Interviewer: What is the target, and where does the binder sit?

Designer: It is a HicB-like antitoxin domain-containing protein from Chloroflexota. The binder, an antibody Fv, is modelled against a site made of strands, a helical surface and nearby loops, where acidic and hydrophobic side chains mix. All structures and binding outcomes here are predictions, with no experiment behind them.

Interviewer: The target sequence is: MSKLVIPVEIEPLEEGGYLAACDAIQGCHAEGETVAEALENLEDVARILLELRREDGLPFPENLQPLEPGAVIKAQLVVTVAE

The starting design is: VH: EVQLVESGGGLVQPGGSLRLSCAASGFTFSDFAMNWVRQAPGKGLEWVGEIFKRKGVTTTHYAESVKGRFTISRDDSKNSLYLQMNSLKTEDTAVYYCARAVPVLGVRGVYPGYFDPWGQGTTVTVSS VL: DIVMTQTPLSLSVTPGQPASISCKSSQSVQLSSGFNILNWVLQKPGQSPQRLIYEASLRASGVPDRFSGSGSGTDFTLKISRVEAEDVGVYYCMQGYSPVTFGQGTKLEIK

Predicted starting complex, target first:
Amino acid sequence: MSKLVIPVEIEPLEEGGYLAACDAIQGCHAEGETVAEALENLEDVARILLELRREDGLPFPENLQPLEPGAVIKAQLVVTVAE
Amino acid sequence: EVQLVESGGGLVQPGGSLRLSCAASGFTFSDFAMNWVRQAPGKGLEWVGEIFKRKGVTTTHYAESVKGRFTISRDDSKNSLYLQMNSLKTEDTAVYYCARAVPVLGVRGVYPGYFDPWGQGTTVTVSS
Amino acid sequence: DIVMTQTPLSLSVTPGQPASISCKSSQSVQLSSGFNILNWVLQKPGQSPQRLIYEASLRASGVPDRFSGSGSGTDFTLKISRVEAEDVGVYYCMQGYSPVTFGQGTKLEIK
């Protein structure tokens, strides 16, 4: 079982919800009602797309990094606060 | 090696029933939406329905032409997809394909991506 | 149901020449994120259908770069820059909103 770190960008959608995408993997995008849901959905899509590349005998994109012991993953959150 | 193999086709009279199976191998079956698509002799492709199971929720959708008569099910432990066809009509005569779809996960729902692979198909003939 | 309309329904092309197939949907097939759930499928003579283009413009693995897809919303086009003998078959556009629907198909022949 291998763990890979993928780069992700998240943007809010005009009609509500969020889009998460990984440009390193072709077709790798997913939506969710929350940032957390969009990320969960993207993780599933990314895993599936990488499995499909392996089925086709294609290498994984070179800019994906193995998760190393002691690695730090930096992230930003969206927090809603009352006025 | 990724494979989808349909079986269970045959000759049946109008009003009869038939159950199709699709055996999957070579991939993580539970990750994918599964679809049935049919093709009448000399005609184009017609989607029959889909089934997707994710996070404990099973979603099915059917073409209007088969709704209420056909039931799609799956058994992820057996890597198998099924199509139960009841109240068959001559219009249901077709080659039936199973197809794997990469799901598109959207805010408003889960949609099929493109279909790959498709099985070889199994023929259903509804005739008196 | 979203109706998918292909034109032309039949095409006869000299090898090495380009081909273009139009697909129009009765409603937008675009997600709010801007991605189109529009696919192109090829069925070669005597074979099962096979993947070609997804998300309107992305080539599936193993599809030659002479195939390209374009369009957005309701109007989509498949182009083959230089038709080869192996390209013969019936091309379908397919939209992914439920219920899934296909165009009528475009039969490509070599003349």

How are residues named?

Designer: H: marks the binder's heavy chain and L: its light chain, while target residues have no prefix. Numbering is sequential along each chain, without an antibody scheme.

Interviewer: Would ordering L:S33L with L:E55H give me a better binder than the start?

Designer: No, a far worse one is predicted. In CDR-L1, leucine keeps contact with L19 and reaches E11, but cannot make serine's hydrogen bond to E31. In CDR-L2, histidine rests against G27, giving up glutamate's hydrogen bond to H29. CDR-H3 also loses links to E31 and E15. The lost polar contacts probably matter, but neither edit can be singled out.

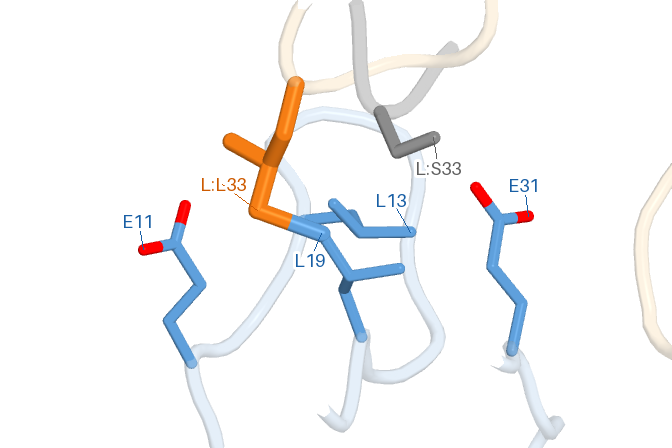
Close-up of L:S33L, with the old side chain gray, the new one orange, and target residues E11, L13, L19 and E31 blue. Each close-up shows one of several predicted models, with close polar atoms joined by dashes; the text counts only contacts that most of the models share.

Interviewer: Verdict on L:F35Y?

Designer: Neutral, by prediction. Either ring at this CDR-L1 position lies against L19 and H29, and the added hydroxyl finds no target partner.

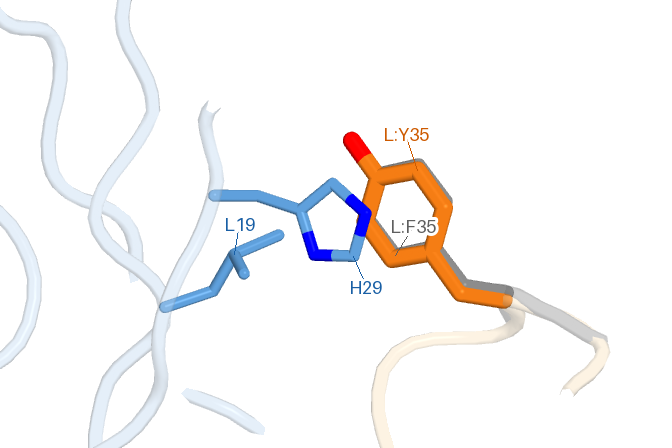
Close-up of L:F35Y with target L19 and H29.

Interviewer: Does the L:Y54Q variant retain less affinity than the start?

Designer: No, its predicted affinity is about the same. The framework tyrosine hydrogen-bonds to Q26, whereas glutamine makes no lasting contact. Salt bridges to E15 and D56 also go, while L:S33 gains a backbone hydrogen bond to E31. The tyrosine's bond appears dispensable.

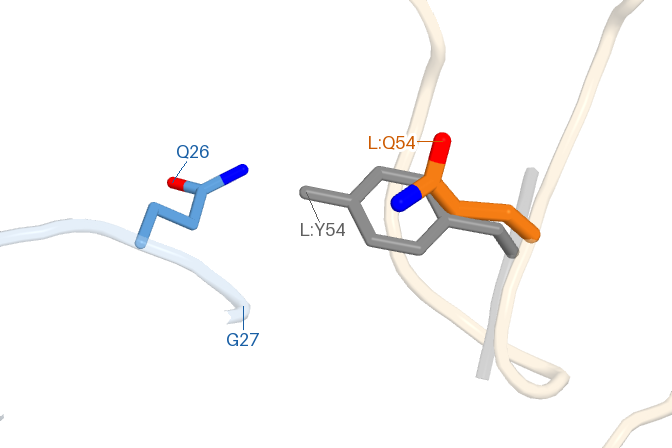
Close-up of L:Y54Q with target Q26 and G27.

Interviewer: Does L:S33N damage the interface?

Designer: Yes, binding is expected to suffer. Asparagine still hydrogen-bonds to E31 but no longer touches L19. Leucine has the opposite shortcoming, so small, polar serine may suit this spot because it does both jobs.

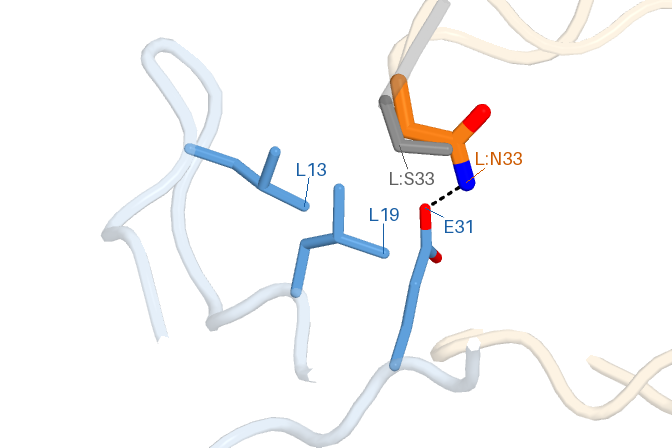
Close-up of L:S33N with target L13, L19 and E31.

Interviewer: Does H:D31R with H:R108V outperform the start?

Designer: No, it is predicted to underperform by a wide margin. In CDR-H1, reversing the charge trades a salt bridge with R47 for one with E51 and puts two arginines close together. In CDR-H3, valine loses the salt bridge to E15. Repulsion and lost pairing could both contribute. The start remains the best design so far.

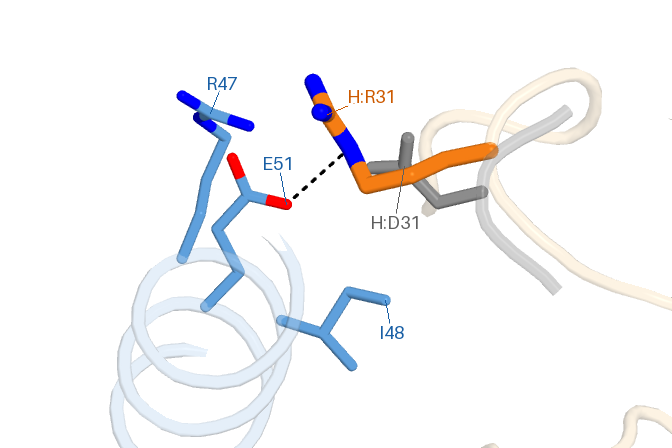
Close-up of H:D31R with target R47, I48 and E51.

Interviewer: Does H:V107R with L:F35Y weaken or strengthen the grip?

Designer: It strengthens the modelled grip, and both edits carry forward. Valine in CDR-H3 lies against E31 and G32. Arginine keeps its backbone hydrogen bond to E31, adds a bond to the G16 backbone and pairs with acidic E33, although H:R108 loses its bridge to E15. Since L:F35Y is neutral alone and keeps the same contacts, arginine probably supplies the gain.

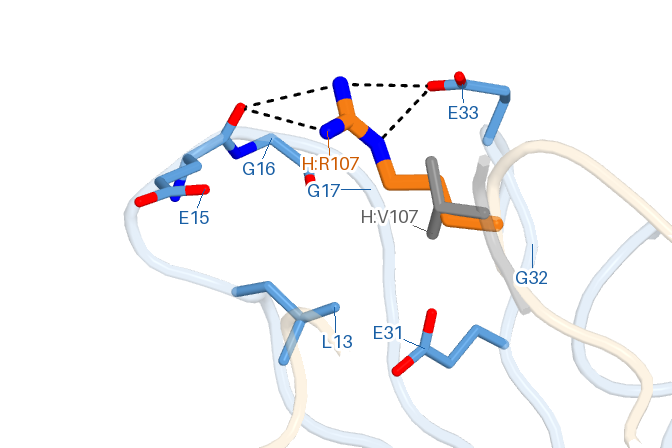
Close-up of H:V107R with target residues including G16, E31, G32 and E33.

Interviewer: Would adding H:D31S give me a better binder than I have now?

Designer: No, an equivalent one is predicted. In this design the aspartate has no salt bridge and sits near the like-charged E51. Serine removes that charge but only grazes R47, I48 and E51, and is not kept.

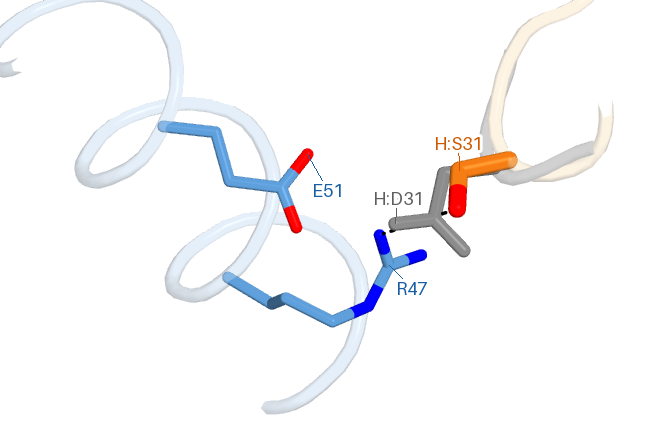
Close-up of H:D31S with target R47 and E51.

Interviewer: Verdict on H:L105N with H:G106H?

Designer: Detrimental, in the prediction. The CDR-H3 leucine nestles against N41 and V45 while its backbone bonds to that of E31, which the glycine just brushes. Neither replacement holds a contact, and H:R107 loses its backbone bond to E31. Added polarity or the loss of glycine's flexibility may unseat the loop.

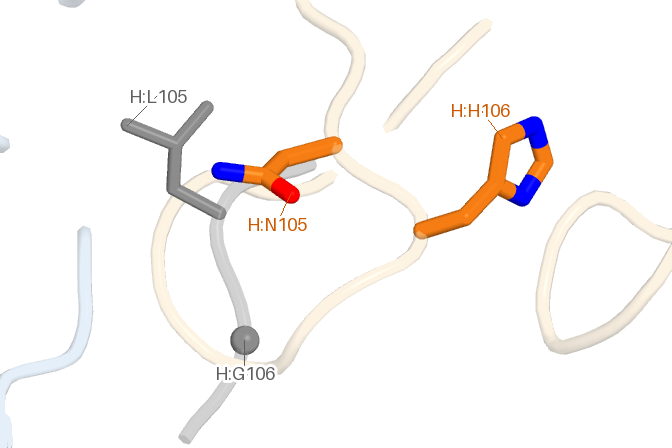
Close-up of H:L105N and H:G106H, with the old binder laid onto the new pose.

Interviewer: Does the H:L105F variant retain less affinity than the best design so far?

Designer: No, it is predicted to hold more, and the edit is kept. Phenylalanine preserves the backbone bond with E31 and the contacts with N41 and V45, and also reaches A30 and D44. The larger hydrophobic ring seems to fill the space between strand and helix more fully.

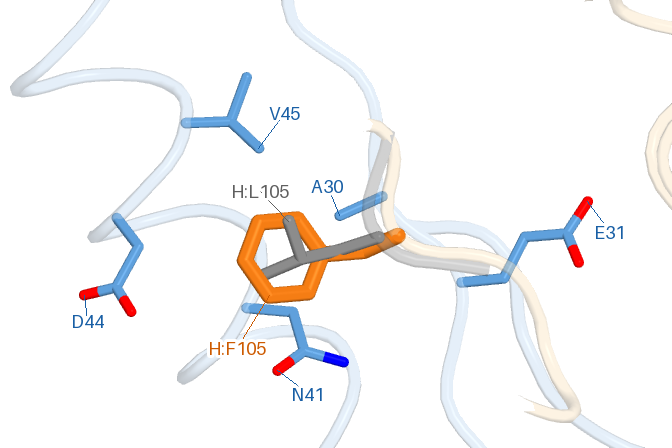
Close-up of H:L105F with target A30, E31, N41, D44 and V45.

Interviewer: Does H:F32L with H:F105W damage the interface?

Designer: Yes, predicted binding suffers. Tryptophan keeps phenylalanine's contacts, reaches I48 and hydrogen-bonds to N41. In CDR-H1, however, leucine touches only I48, where the ring also covers E51 and L52, and nearby H:T28 loses its hydrogen bonding to E51. The cost could be thinner coverage of the helix or an oversized tryptophan, and this trial cannot separate them.

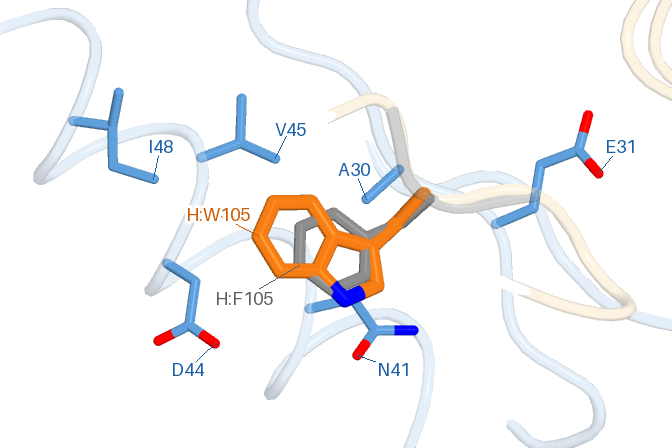
Close-up of H:F105W with target A30, E31, N41, D44, V45 and I48.

Interviewer: Does H:P103F outperform the best design so far?

Designer: No, it underperforms in the model. This CDR-H3 proline sits against I48, while phenylalanine finds no stable contact, and L:S32 loses a backbone bond to E31. Proline's compact, rigid ring may help shape the loop against the helix.

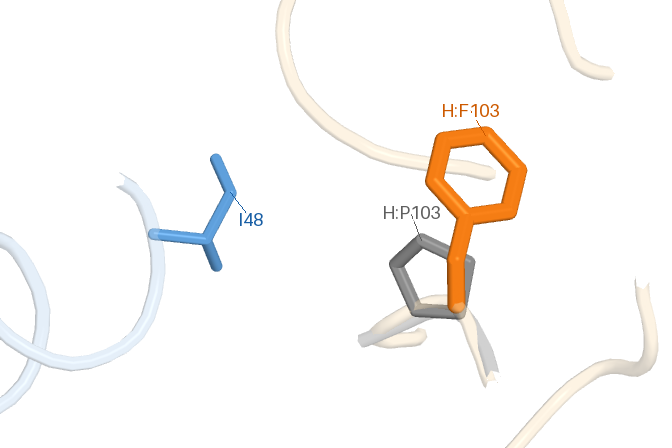
Close-up of H:P103F with target I48.

Interviewer: Does H:Y114L with L:Y35F weaken or strengthen the grip?

Designer: It strengthens the predicted grip, and both edits carry forward. The CDR-H3 tyrosine only skims L49 and L52, and leucine has no steady contact. The restored L:F35 still meets L19 and H29. Elsewhere, H:V102 shifts from L52 to I48, H:D31 touches I48, and L:R51 pairs with D56. The earlier neutral swap at L:F35 hints at an indirect effect of H:Y114L, but the edited residues' own contacts do not explain the gain.

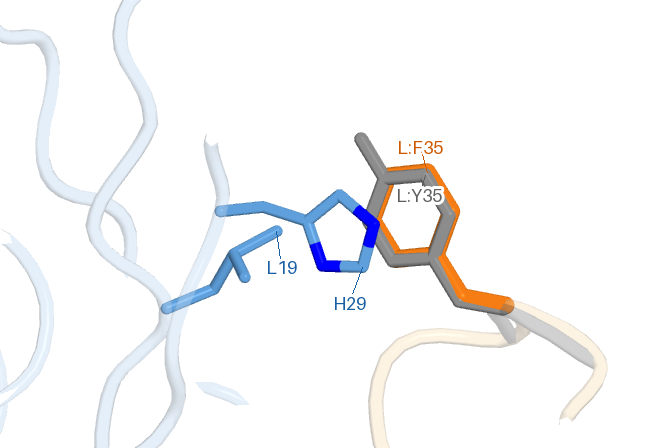
Close-up of L:Y35F with target L19 and H29.

Interviewer: Would ordering H:R54E with H:F105S give me a better binder?

Designer: No, the prediction is far worse. The CDR-H2 arginine hydrogen-bonds to N41 and forms a salt bridge with D44. Glutamate does neither, and neighbouring H:K55 switches from E40 to E37. Serine keeps the backbone bond with E31 and touches A30 and N41, but loses D44 and V45. Both edits remove helix contacts, a plausible cause.

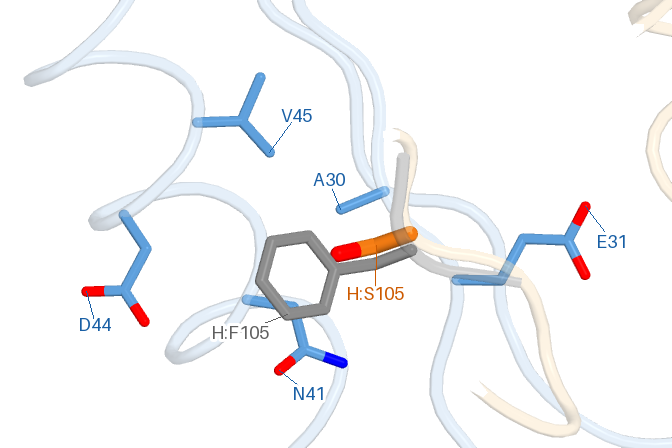
Close-up of H:F105S with target A30, E31, N41, D44 and V45.

Interviewer: Verdict on H:R54E with H:R107L?

Designer: Neutral, as computed, so neither is kept. Glutamate again loses N41 and D44. Leucine gives up the E33 salt bridge and the bonds to the E15 and G16 backbones, but lies against L13, E31 and G32 and keeps the backbone bond to E31. Since H:R54E is tolerated here, H:F105S looks the likelier cause of the previous drop, though leucine's packing could be masking a cost.

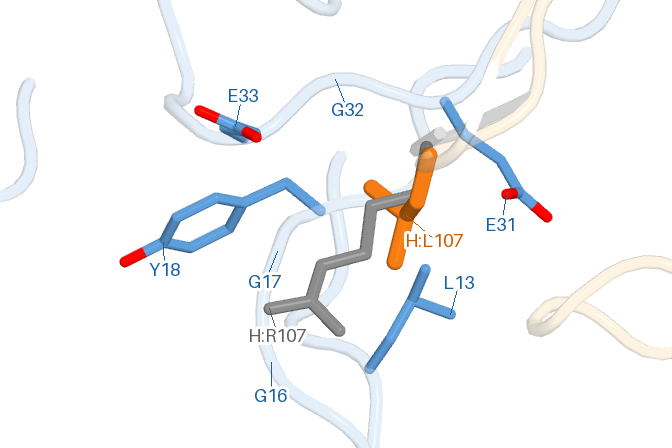
Close-up of H:R107L with target residues including L13, G16, E31, G32 and E33.

Interviewer: Does H:R107N with L:E55L retain less affinity than the best design so far?

Designer: Yes, it is expected to retain less. Asparagine keeps bonds to G16 and E31, but has neither arginine's bridge to E33 nor leucine's contact with L13. L:L55 touches H29 without a hydrogen bond, and L:Y54 loses its bond to Q26. Both trials replacing L:E55 fare worse, suggesting its bond matters, though each includes another edit.

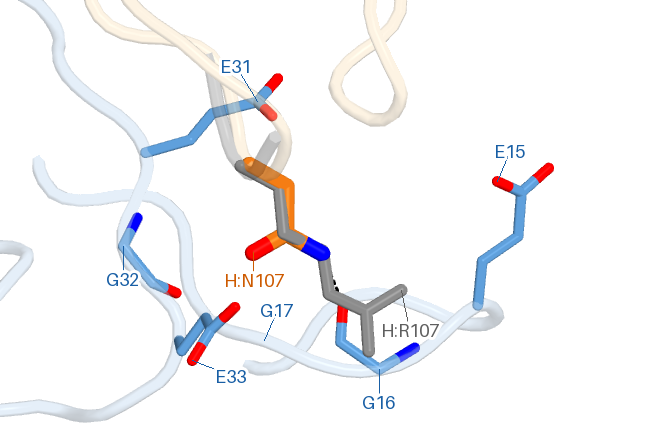
Close-up of H:R107N with target residues including E15, G16, E31 and E33.

Interviewer: Does H:D31G with L:S61R damage the interface?

Designer: No, binding is predicted to hold about level, and neither edit is kept. Glycine loses the salt bridge to R47 and scarcely reaches I48. In CDR-L2, arginine replaces serine's hydrogen bond to D56 with a salt bridge, bonds to the L52 backbone and lies along R53 and L58. The effects may cancel, or both may be small.

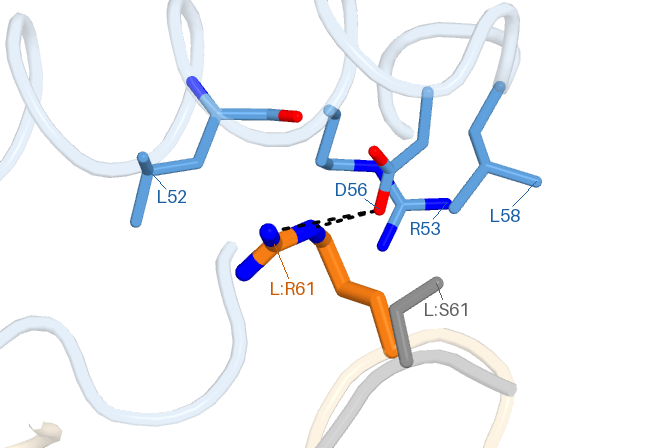
Close-up of L:S61R with target L52, R53, D56 and L58.

Interviewer: Which design ranks highest overall?

Designer: The one carrying H:L105F, H:V107R and H:Y114L, with L:F35 as at the start. It is predicted to bind far better than the starting design, and its interface is modelled with confidence.

Its sequence is: VH: EVQLVESGGGLVQPGGSLRLSCAASGFTFSDFAMNWVRQAPGKGLEWVGEIFKRKGVTTTHYAESVKGRFTISRDDSKNSLYLQMNSLKTEDTAVYYCARAVPVFGRRGVYPGLFDPWGQGTTVTVSS VL: DIVMTQTPLSLSVTPGQPASISCKSSQSVQLSSGFNILNWVLQKPGQSPQRLIYEASLRASGVPDRFSGSGSGTDFTLKISRVEAEDVGVYYCMQGYSPVTFGQGTKLEIK

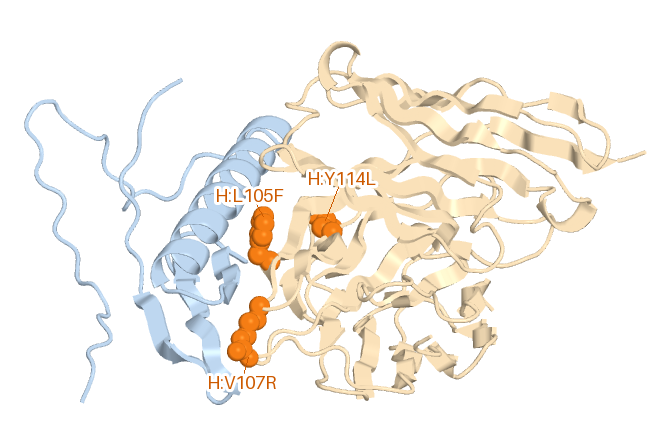
The whole final complex, with the target pale blue, the binder pale orange and the side chains that differ from the start as orange spheres.

Interviewer: What does this target want from a binder?

Designer: The predictions favor a CDR-H3 that bonds to E31 through its backbone, sets the hydrophobic ring of H:F105 between strand and helix, and keeps compact H:P103 against I48. H:R107 suits acidic E33 and the nearby backbone, though leucine may serve through packing. On the light chain, they favor small, polar L:S33 beside L19 and E31, and accept either L:F35 or L:Y35. Paired edits suggest, less firmly, keeping acidic L:E55 at H29 and aromatic H:F32 on the helix, while H:D31 tolerates serine and L:Y54 glutamine.

They argue against enlarging L:S33 or putting phenylalanine in place of H:P103 and, more tentatively, against a small or polar replacement for H:F105 or a positive charge beside R47.